Interviewer: The target is a transposase IS200-like domain-containing protein from Eubacteriales: METKDKLPKRKKNRLKDYDYSGSGAYFITVCTKEGECIFWDKSQPEFVGEDSILPPENVRLSTCGEIVKEAIEFIPKQYTHIELLRYVVMPNHIHMVLFIPYTDGKTIASPTGISTVVGQMKRYVSKKIGEGIWQKSFHDHVIRDKSDYEEIEKYIYENPAKWQYDCFYKKSK

The starting nanobody is: EVQLVESGGGLVQAGESLRLSCAASGSSRRLFEMGWYRQPPGKQREGVAAIMFTGATMYAESVKGRFAISKANAKNTVYLQMNSLRPEDTAVYYCKVENAVASYWGQGTQVTVSS

Predicted structure:
């Protein structure tokens, strides 16, 4: 009964151990239109030093960012076959890891696919904010194994502290 | 120990194109993000474009539609195609790559756009 990987496998068609429910872990990125930085509160410090630590849970979010956080955290409450392992709300994008457990000898009935889940999250946020804010679609990576997950987990944790070195840090005149 | 080799800068006239390239080597960790920043004369460094290992791209508003970022995964190389260049695109362009633990920066490549 041992499931070799609790983490997601590469998307494959017609494998002998193929999981028809899409089980596994998915690293997902969703970006705002034009790279617009709307999710962090203006009081969030720009740069506090190279060794600064800013865990995702300690980021000061804007009203829009709080709406996104709420929507992300609601995913596992709405879709009981999905676990939310990690996430971060960045100023102009989010990252999250969603996990669909493989059930030993049983298929999860009527599993909603990751694409639909992400789409519903995006729509909820846009409706709550009152305007379309997202780039079309999203990007995902199927997490291959424990080592891959550990690298991604670290990336997510370290991401806010590195923002002042991120591509879309905007300066006012 | 990530090493970055940037190339492709130079002097061009407004309306022309340039292609920047940045090859990363020496990383045993996944490169999660690769991108380009620029520092115009007398101004602060600003982000230009980035691409995630998943293929997600982000662009500064000022370059969207004119610049295109892409990567060659087998070579850990990121490219910035800069079309319809304007004098205000004049800057030192820096490659940045990021793994889970650190960001690494190139030495910078001068791009000068004359009118």
């Amino acid at each position: 009964m041992e499931t070799k990987d609790k983490l997601p496998k590469r998307k494959k068609n017609r494998l002998k151990d193929y999981d028809y429910s899409g089980s596994g872990a998915y690293f997902i990125t969703v970006c705002t239109k034009e790279g617009e930085c709307i999710f962090w509160d203006k009081s969030q410090p720009e740069f506090v030093g190279e060794d600064s630590i800013l865990p995702p849970e300690n980021v000061r979010l804007s009203t829009c960012g709080e709406i996104v956080k709420e929507a992300i955290e609601f995913i596992p409450k709405q879709y009981t076959h999905i676990e939310l392992l990690r996430y971060v709300v960045m100023p102009n994008h989010i990252h999250m890891v969603l996990f669909i457990p493989y059930t030993d000898g049983k298929t999860i009935a009527s599993p909603t696919g990751i694409s639909t889940v992400v789409g519903q999250m995006k729509r909820y946020v846009s409706k709550k904010i009152g305007e379309g804010i997202w780039q079309k679609s999203f990007h995902d990576h199927v997490i291959r194994d424990k080592s891959d997950y550990e690298e991604i987990e670290k990336y997510i944790y370290e991401n806010p502290a590195k923002w002042q070195y991120d591509c879309f840090y905007k300066k006012s005149k | 120990e990530v090493q970055l080799v940037e190339s492709g800068g130079g002097l061009v006239q407004a309306g022309e194109s340039l292609r920047l390239s940045c090859a990363a080597s020496g990383s045993s960790r996944r490169l999660f993000e690769m991108g380009w920043y620029r520092q115009p004369p007398g101004k602060q460094r600003e982000g230009v474009a980035a691409i995630m290992f998943t293929g997600a791209t982000m662009y500064a508003e000022s370059v969207k539609g004119r610049f295109a970022i892409s990567k060659a995964n087998a070579k850990n190389t990121v490219y910035l195609q800069m079309n319809s260049l304007r004098p205000e695109d004049t800057a030192v362009y820096y490659c940045k790559v990021e793994n889970a633990v650190a960001s690494y920066w190139g030495q910078g490549t001068q791009v000068t756009v004359s009118s």

Designer: Every structure and binding outcome here comes from computation, and none is measured.

Interviewer: Numbering sequentially along each chain, binder Thr54 in CDR2 rests against target Phe27, His139 and Asp140. Is complex formation favoured or disfavoured by changing threonine 54 to arginine?

Designer: Strongly disfavoured, in the prediction. No reliable bound arrangement emerges, probably because a long, charged side chain cannot fit where the small threonine sits, even with an aspartate nearby. Thr54 stays.

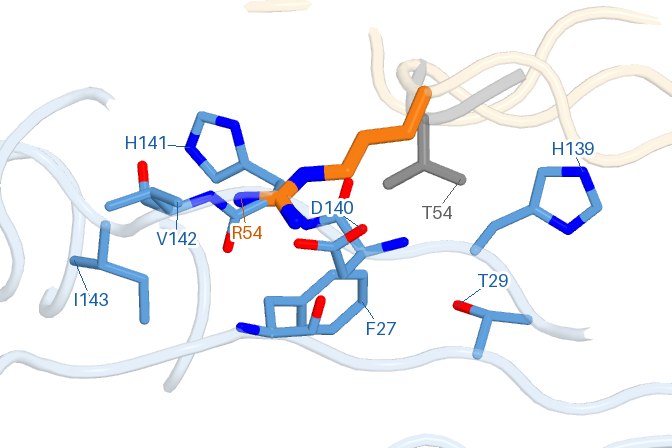
Threonine 54 to arginine, overlaid on the earlier pose, with the old side chain gray, the new one orange and target residues including Phe27, His139 and Asp140 blue. Only one of the repeated predictions is pictured each time, with dashes for its possible hydrogen bonds; a bond that most other predictions lack is treated as absent in the text.

Interviewer: Binder Arg30 in CDR1 forms a salt bridge with target Asp148, leans on and hydrogen-bonds to His141, and lies near the like-charged Arg144. Does arginine 30 to glutamine compromise binding relative to the baseline?

Designer: Yes, it compromises predicted binding, so Arg30 is kept. Glutamine only grazes target Arg144, Asp148 and Glu151, and binder Lys64 no longer rests against target Glu34. Losing the salt bridge and the histidine contact likely outweighs any relief from repulsion.

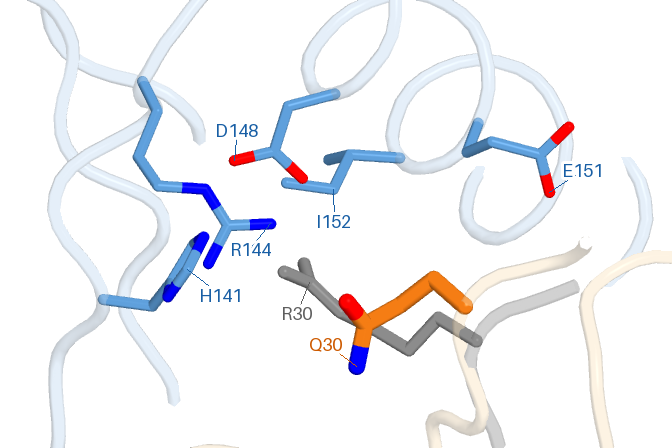
Arginine 30 to glutamine, with target His141, Arg144, Asp148 and Glu151.

Interviewer: Binder Glu33 in CDR1 sits near another negative charge, target Asp166. Tell me if glutamate 33 to tyrosine compromises binding.

Designer: It doesn't; it strengthens predicted binding, and this variant becomes the baseline. Tyrosine just brushes target Tyr155, Asp166 and Phe168. Elsewhere, binder Phe32 gains contact with target Phe27, Met52 with His93, and Thr54 hydrogen-bonds to target Thr29. Binder Arg29 loses its salt bridge to target Glu151, and Arg30 lets go of target His141. The gain may reflect less repulsion, the resettled interface, or both.

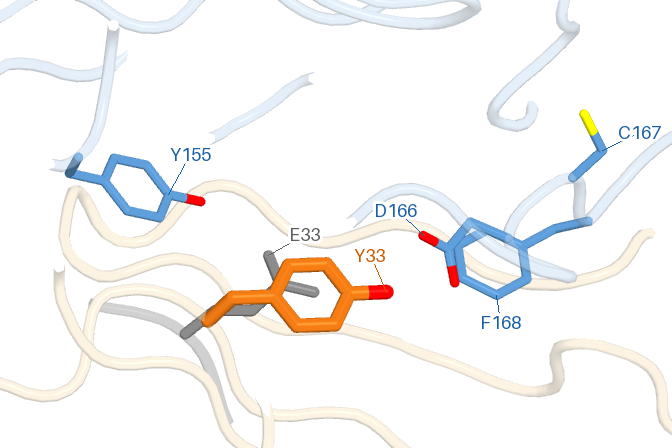
Glutamate 33 to tyrosine, with target Tyr155, Asp166, Cys167 and Phe168.

Interviewer: Binder Gly55 in CDR2 has only glancing contact with target His139. Is the glycine 55 to aspartate variant likely to gain or lose affinity?

Designer: It is predicted to lose a great deal, with no dependable placement on the target. Glycine allows backbone shapes that other residues resist, and this loop may need one. The baseline stands.

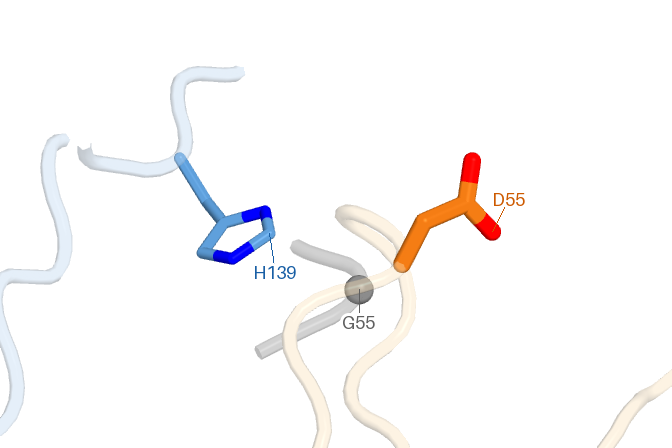
Glycine 55 to aspartate, with target His139.

Interviewer: Binder Phe32 in CDR1 nestles among target Phe27, Glu151, Ile152 and Tyr155. Does phenylalanine 32 to isoleucine favour or disfavour the complex?

Designer: It heavily disfavours the modelled complex, leaving no convincing binding mode. Isoleucine is also hydrophobic, but its shorter, branched shape probably cannot span this patch as the ring does. Phe32 remains.

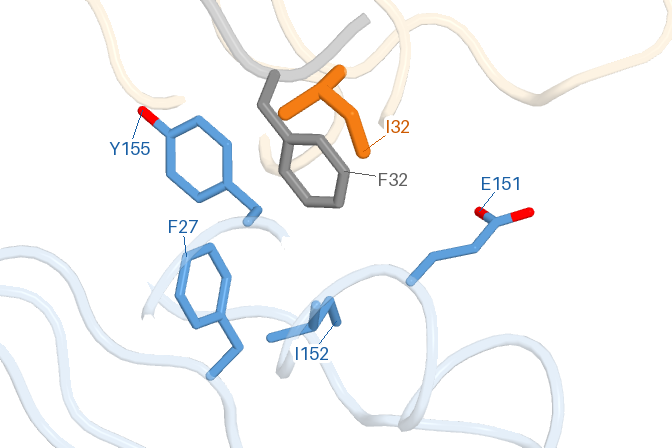
Phenylalanine 32 to isoleucine, with target Phe27, Glu151, Ile152 and Tyr155.

Interviewer: Binder Phe53 in CDR2 lies against target Phe27 and His141. Does phenylalanine 53 to isoleucine compromise binding?

Designer: Yes, severely, according to the prediction, which cannot place the nanobody with any certainty. The target's rings seem to prefer a flat aromatic partner, and Phe53 is retained.

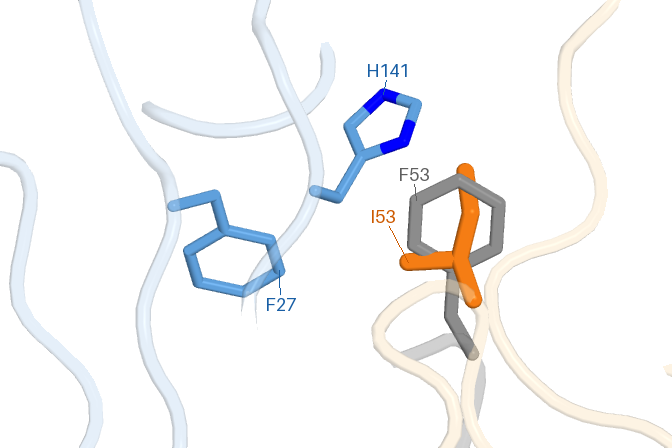
Phenylalanine 53 to isoleucine, with target Phe27 and His141.

Interviewer: Binder Ala56 in CDR2 touches target His139. Tell me whether alanine 56 to methionine harms binding.

Designer: Yes, computed binding is badly compromised, and no trustworthy complex results. There is probably room for a methyl group and little more, so alanine stays.

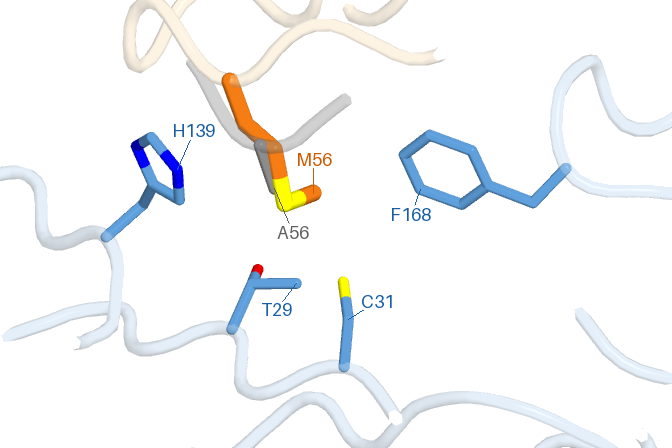
Alanine 56 to methionine, with target Thr29, Cys31, His139 and Phe168.

Interviewer: Binder Met52 in CDR2 rests on target His93. Assess whether methionine 52 to phenylalanine is likely to gain or lose affinity.

Designer: It is expected to gain affinity, and Phe52 joins Tyr33 in the baseline. The ring keeps target His93 and also meets Thr29, Cys31 and His95. A broad, rigid side chain likely covers this face of the target's strands better than flexible methionine.

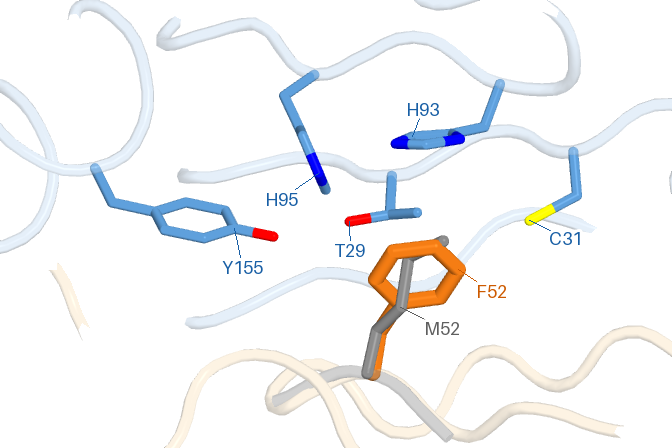
Methionine 52 to phenylalanine, with target Thr29, Cys31, His93 and His95.

Interviewer: Binder Lys96 in CDR3 only skims target Lys162 and Cys167. Is complex formation favoured or disfavoured by lysine 96 to leucine?

Designer: Favoured, as modelled, and the substitution is carried forward. Leucine settles against target Tyr165 and Cys167. Binder Tyr33 also gains contact with that cysteine, and framework Arg45 hydrogen-bonds to the backbone of target Asp166. A nonpolar side chain plausibly suits this patch better than a positive charge near another lysine.

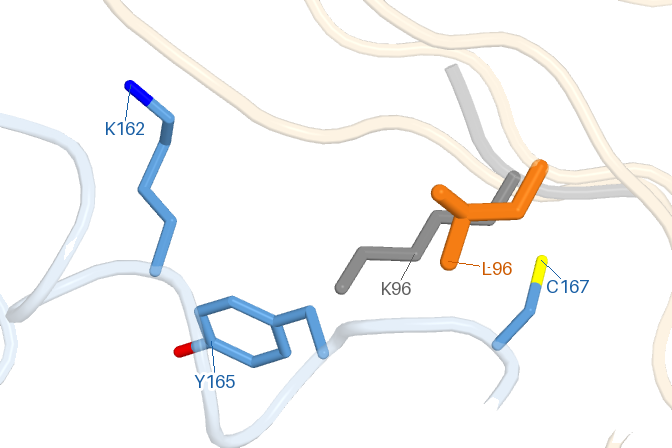
Lysine 96 to leucine, with target Lys162, Tyr165 and Cys167.

Interviewer: Binder Tyr33 now hydrogen-bonds to target Asp166 and presses against it and Cys167. Does tyrosine 33 to leucine compromise binding relative to the baseline?

Designer: Yes, by a large predicted margin, so tyrosine stays. Leucine scarcely reaches target Tyr155 and Asp166. Although binder Ala50 gains contact with target Phe168, the salt bridge from binder Arg30 to target Glu151 disappears, as does the bond from binder Arg45 to target Asp166. Leucine may lack the reach and polarity this spot prefers.

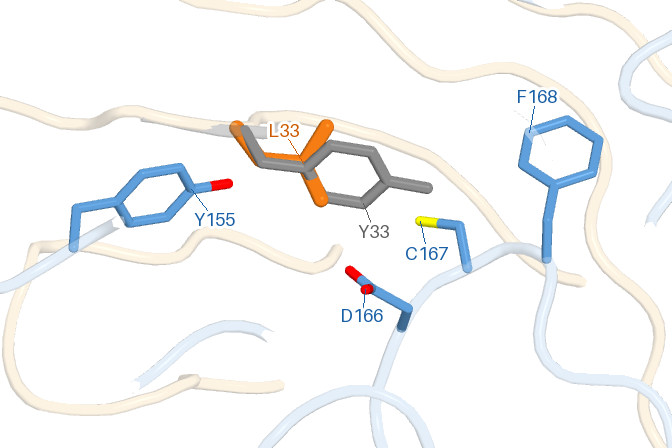
Tyrosine 33 to leucine, with target Tyr155, Asp166 and Cys167.

Interviewer: Tyrosine 33 to glutamate restores the binder's original residue beside target Asp166 and Cys167. Tell me if that compromises binding.

Designer: No, predicted binding is about the same, and the baseline keeps tyrosine. Glutamate again faces the like charge of target Asp166, and some contacts lapse, including binder Leu96 with target Tyr165. Binder Glu98 gains a salt bridge to target Lys162, which may compensate, though it too approaches Asp166. Tyrosine's earlier advantage therefore seems to depend on the surrounding residues.

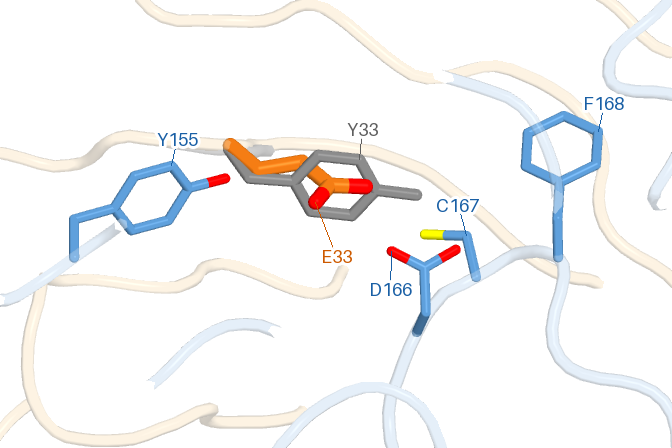
Tyrosine 33 to glutamate, with target Tyr155, Asp166 and Cys167.

Interviewer: Is tyrosine 33 to asparagine, replacing the same partner of target Asp166 and Cys167, likely to gain or lose affinity?

Designer: A large loss is predicted, and Tyr33 remains. Asparagine hydrogen-bonds to target Tyr155 and touches Cys167. Binder Arg29 takes over target Glu151 from Arg30, which bonds to target His141, while binder Phe32 loses target Phe27. Perhaps position 33 needs both length and a polar tip, which tyrosine and glutamate share, but the contacts alone don't explain so large a drop.

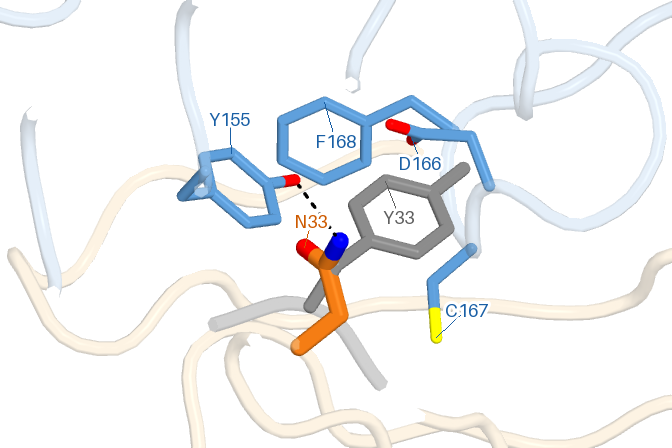
Tyrosine 33 to asparagine, with target Tyr155, Asp166 and Cys167.

Interviewer: Binder Ser103 in CDR3 sits against target Tyr165. Is the complex favoured or disfavoured by serine 103 to threonine?

Designer: Neither; predicted formation is essentially unaffected, and serine stays. Threonine keeps the contact, though binder Phe53 slips from target Phe27 and binder Leu96 from target Tyr165. The extra methyl appears to be tolerated without adding anything.

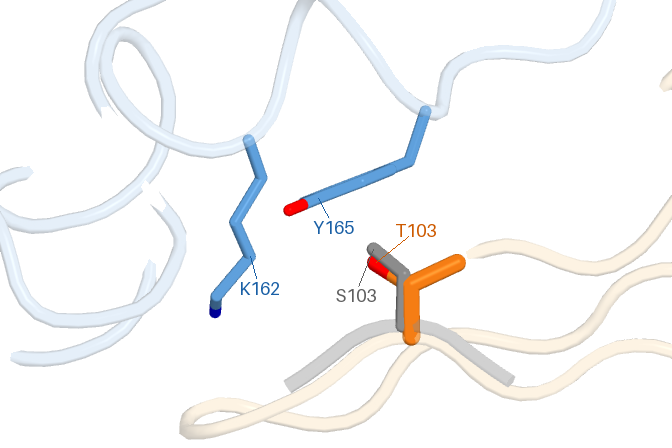
Serine 103 to threonine, with target Lys162 and Tyr165.

Interviewer: Binder Phe52 covers target Thr29, Cys31, His93 and His95. Does phenylalanine 52 to lysine compromise binding?

Designer: Yes, predicted binding falls sharply, with no credible docked structure. This surface accepts methionine and prefers phenylalanine, so the likely costs are burying a charge and losing the ring's coverage. Phe52 is kept.

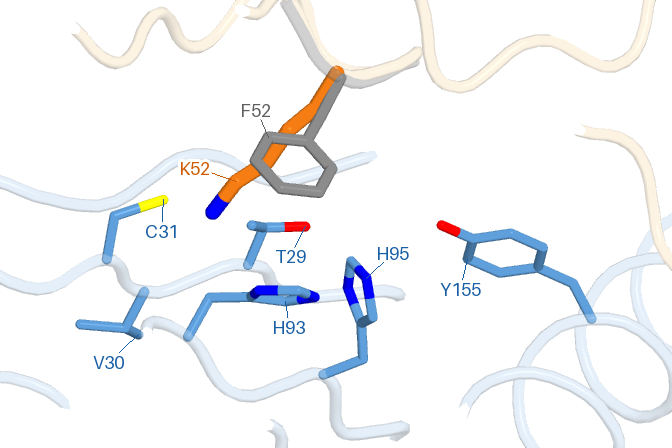
Phenylalanine 52 to lysine, overlaid on the earlier pose, with target Thr29, Cys31, His93 and His95.

Interviewer: Binder Asn99 in CDR3 makes faint contact with target Tyr155 and Lys162. Tell me if asparagine 99 to phenylalanine compromises binding.

Designer: Yes, modelled binding is much weaker, so Asn99 stays. The new residue bonds to target Lys162 through its backbone, but the ring finds no partner. Binder Val101 gains contact with target Glu158, while binder Arg30 loses packing against target Glu151. Target Glu34 loses packing with binder Lys64 and has the like-charged binder Glu61 nearby. The nanobody may shift unfavourably, though the contacts give no clear cause.

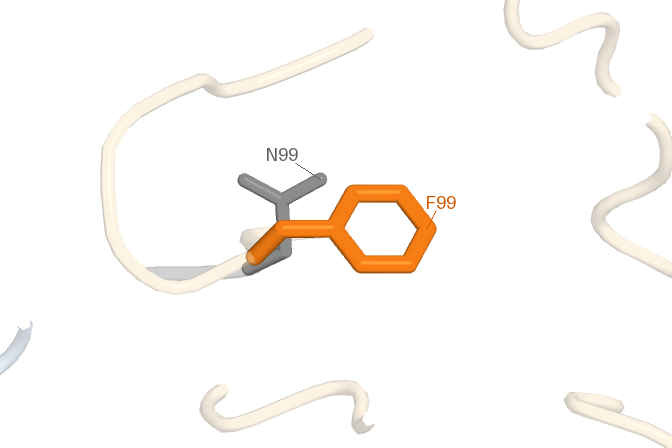
Asparagine 99 to phenylalanine, with no target residue close enough to be drawn.

Interviewer: Binder Ala50 in CDR2 lies just within reach of target Phe168. Would alanine 50 to leucine gain or lose affinity?

Designer: It is expected to lose heavily, and no well-defined complex emerges. Leucine may crowd the target or neighbouring binder residues, since light contact need not mean spare room. Alanine stays.

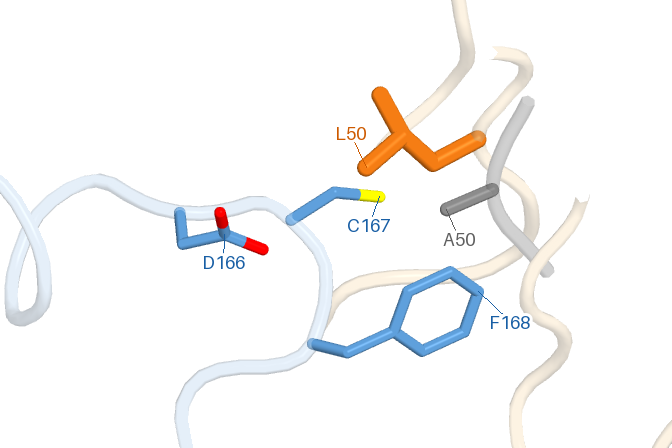
Alanine 50 to leucine, with target Asp166, Cys167 and Phe168.

Interviewer: Which design comes out best overall?

Designer: The one combining glutamate 33 to tyrosine, methionine 52 to phenylalanine and lysine 96 to leucine. It is predicted to bind far better than the start, with a confidently modelled interface.

Its sequence is: EVQLVESGGGLVQAGESLRLSCAASGSSRRLFYMGWYRQPPGKQREGVAAIFFTGATMYAESVKGRFAISKANAKNTVYLQMNSLRPEDTAVYYCLVENAVASYWGQGTQVTVSS

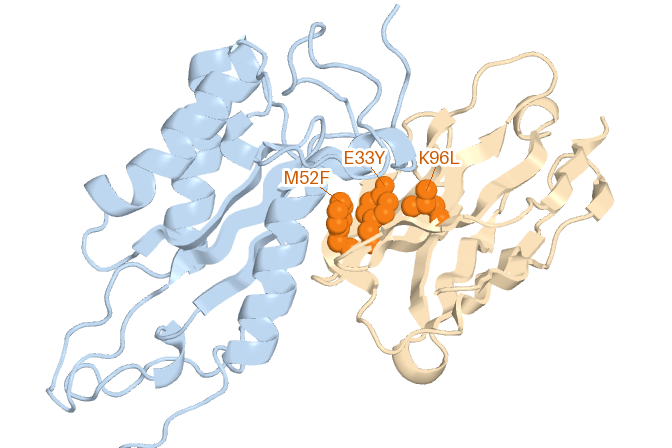
The whole final complex, with the target pale blue, the binder pale orange and the side chains that differ from the start as orange spheres.

Interviewer: What does this target want from a binder?

Designer: The predictions favour aromatic rings at binder positions 32, 52 and 53. Phe32 spans target Phe27 and the helix bearing Ile152 and Tyr155, Phe52 covers the strands around target His93 and His95, and Phe53 meets target Phe27 and His141. Around those rings they favour the binder's small Ala50, Thr54, Gly55 and Ala56.

They also favour a positive Arg30 facing target Asp148 and Glu151, and a nonpolar Leu96 against target Tyr165 and Cys167. Binder position 33 does best with a long, polar-tipped side chain, glutamate matching tyrosine once Phe52 and Leu96 are present. Position 103 accepts serine or threonine.

In the binder, the predictions argue against enlarging the small CDR2 residues, trading the rings at 32 or 53 for isoleucine, removing the charge at 30 or adding one at 52, shortening 33 to leucine or asparagine, and placing a bulky ring at 99.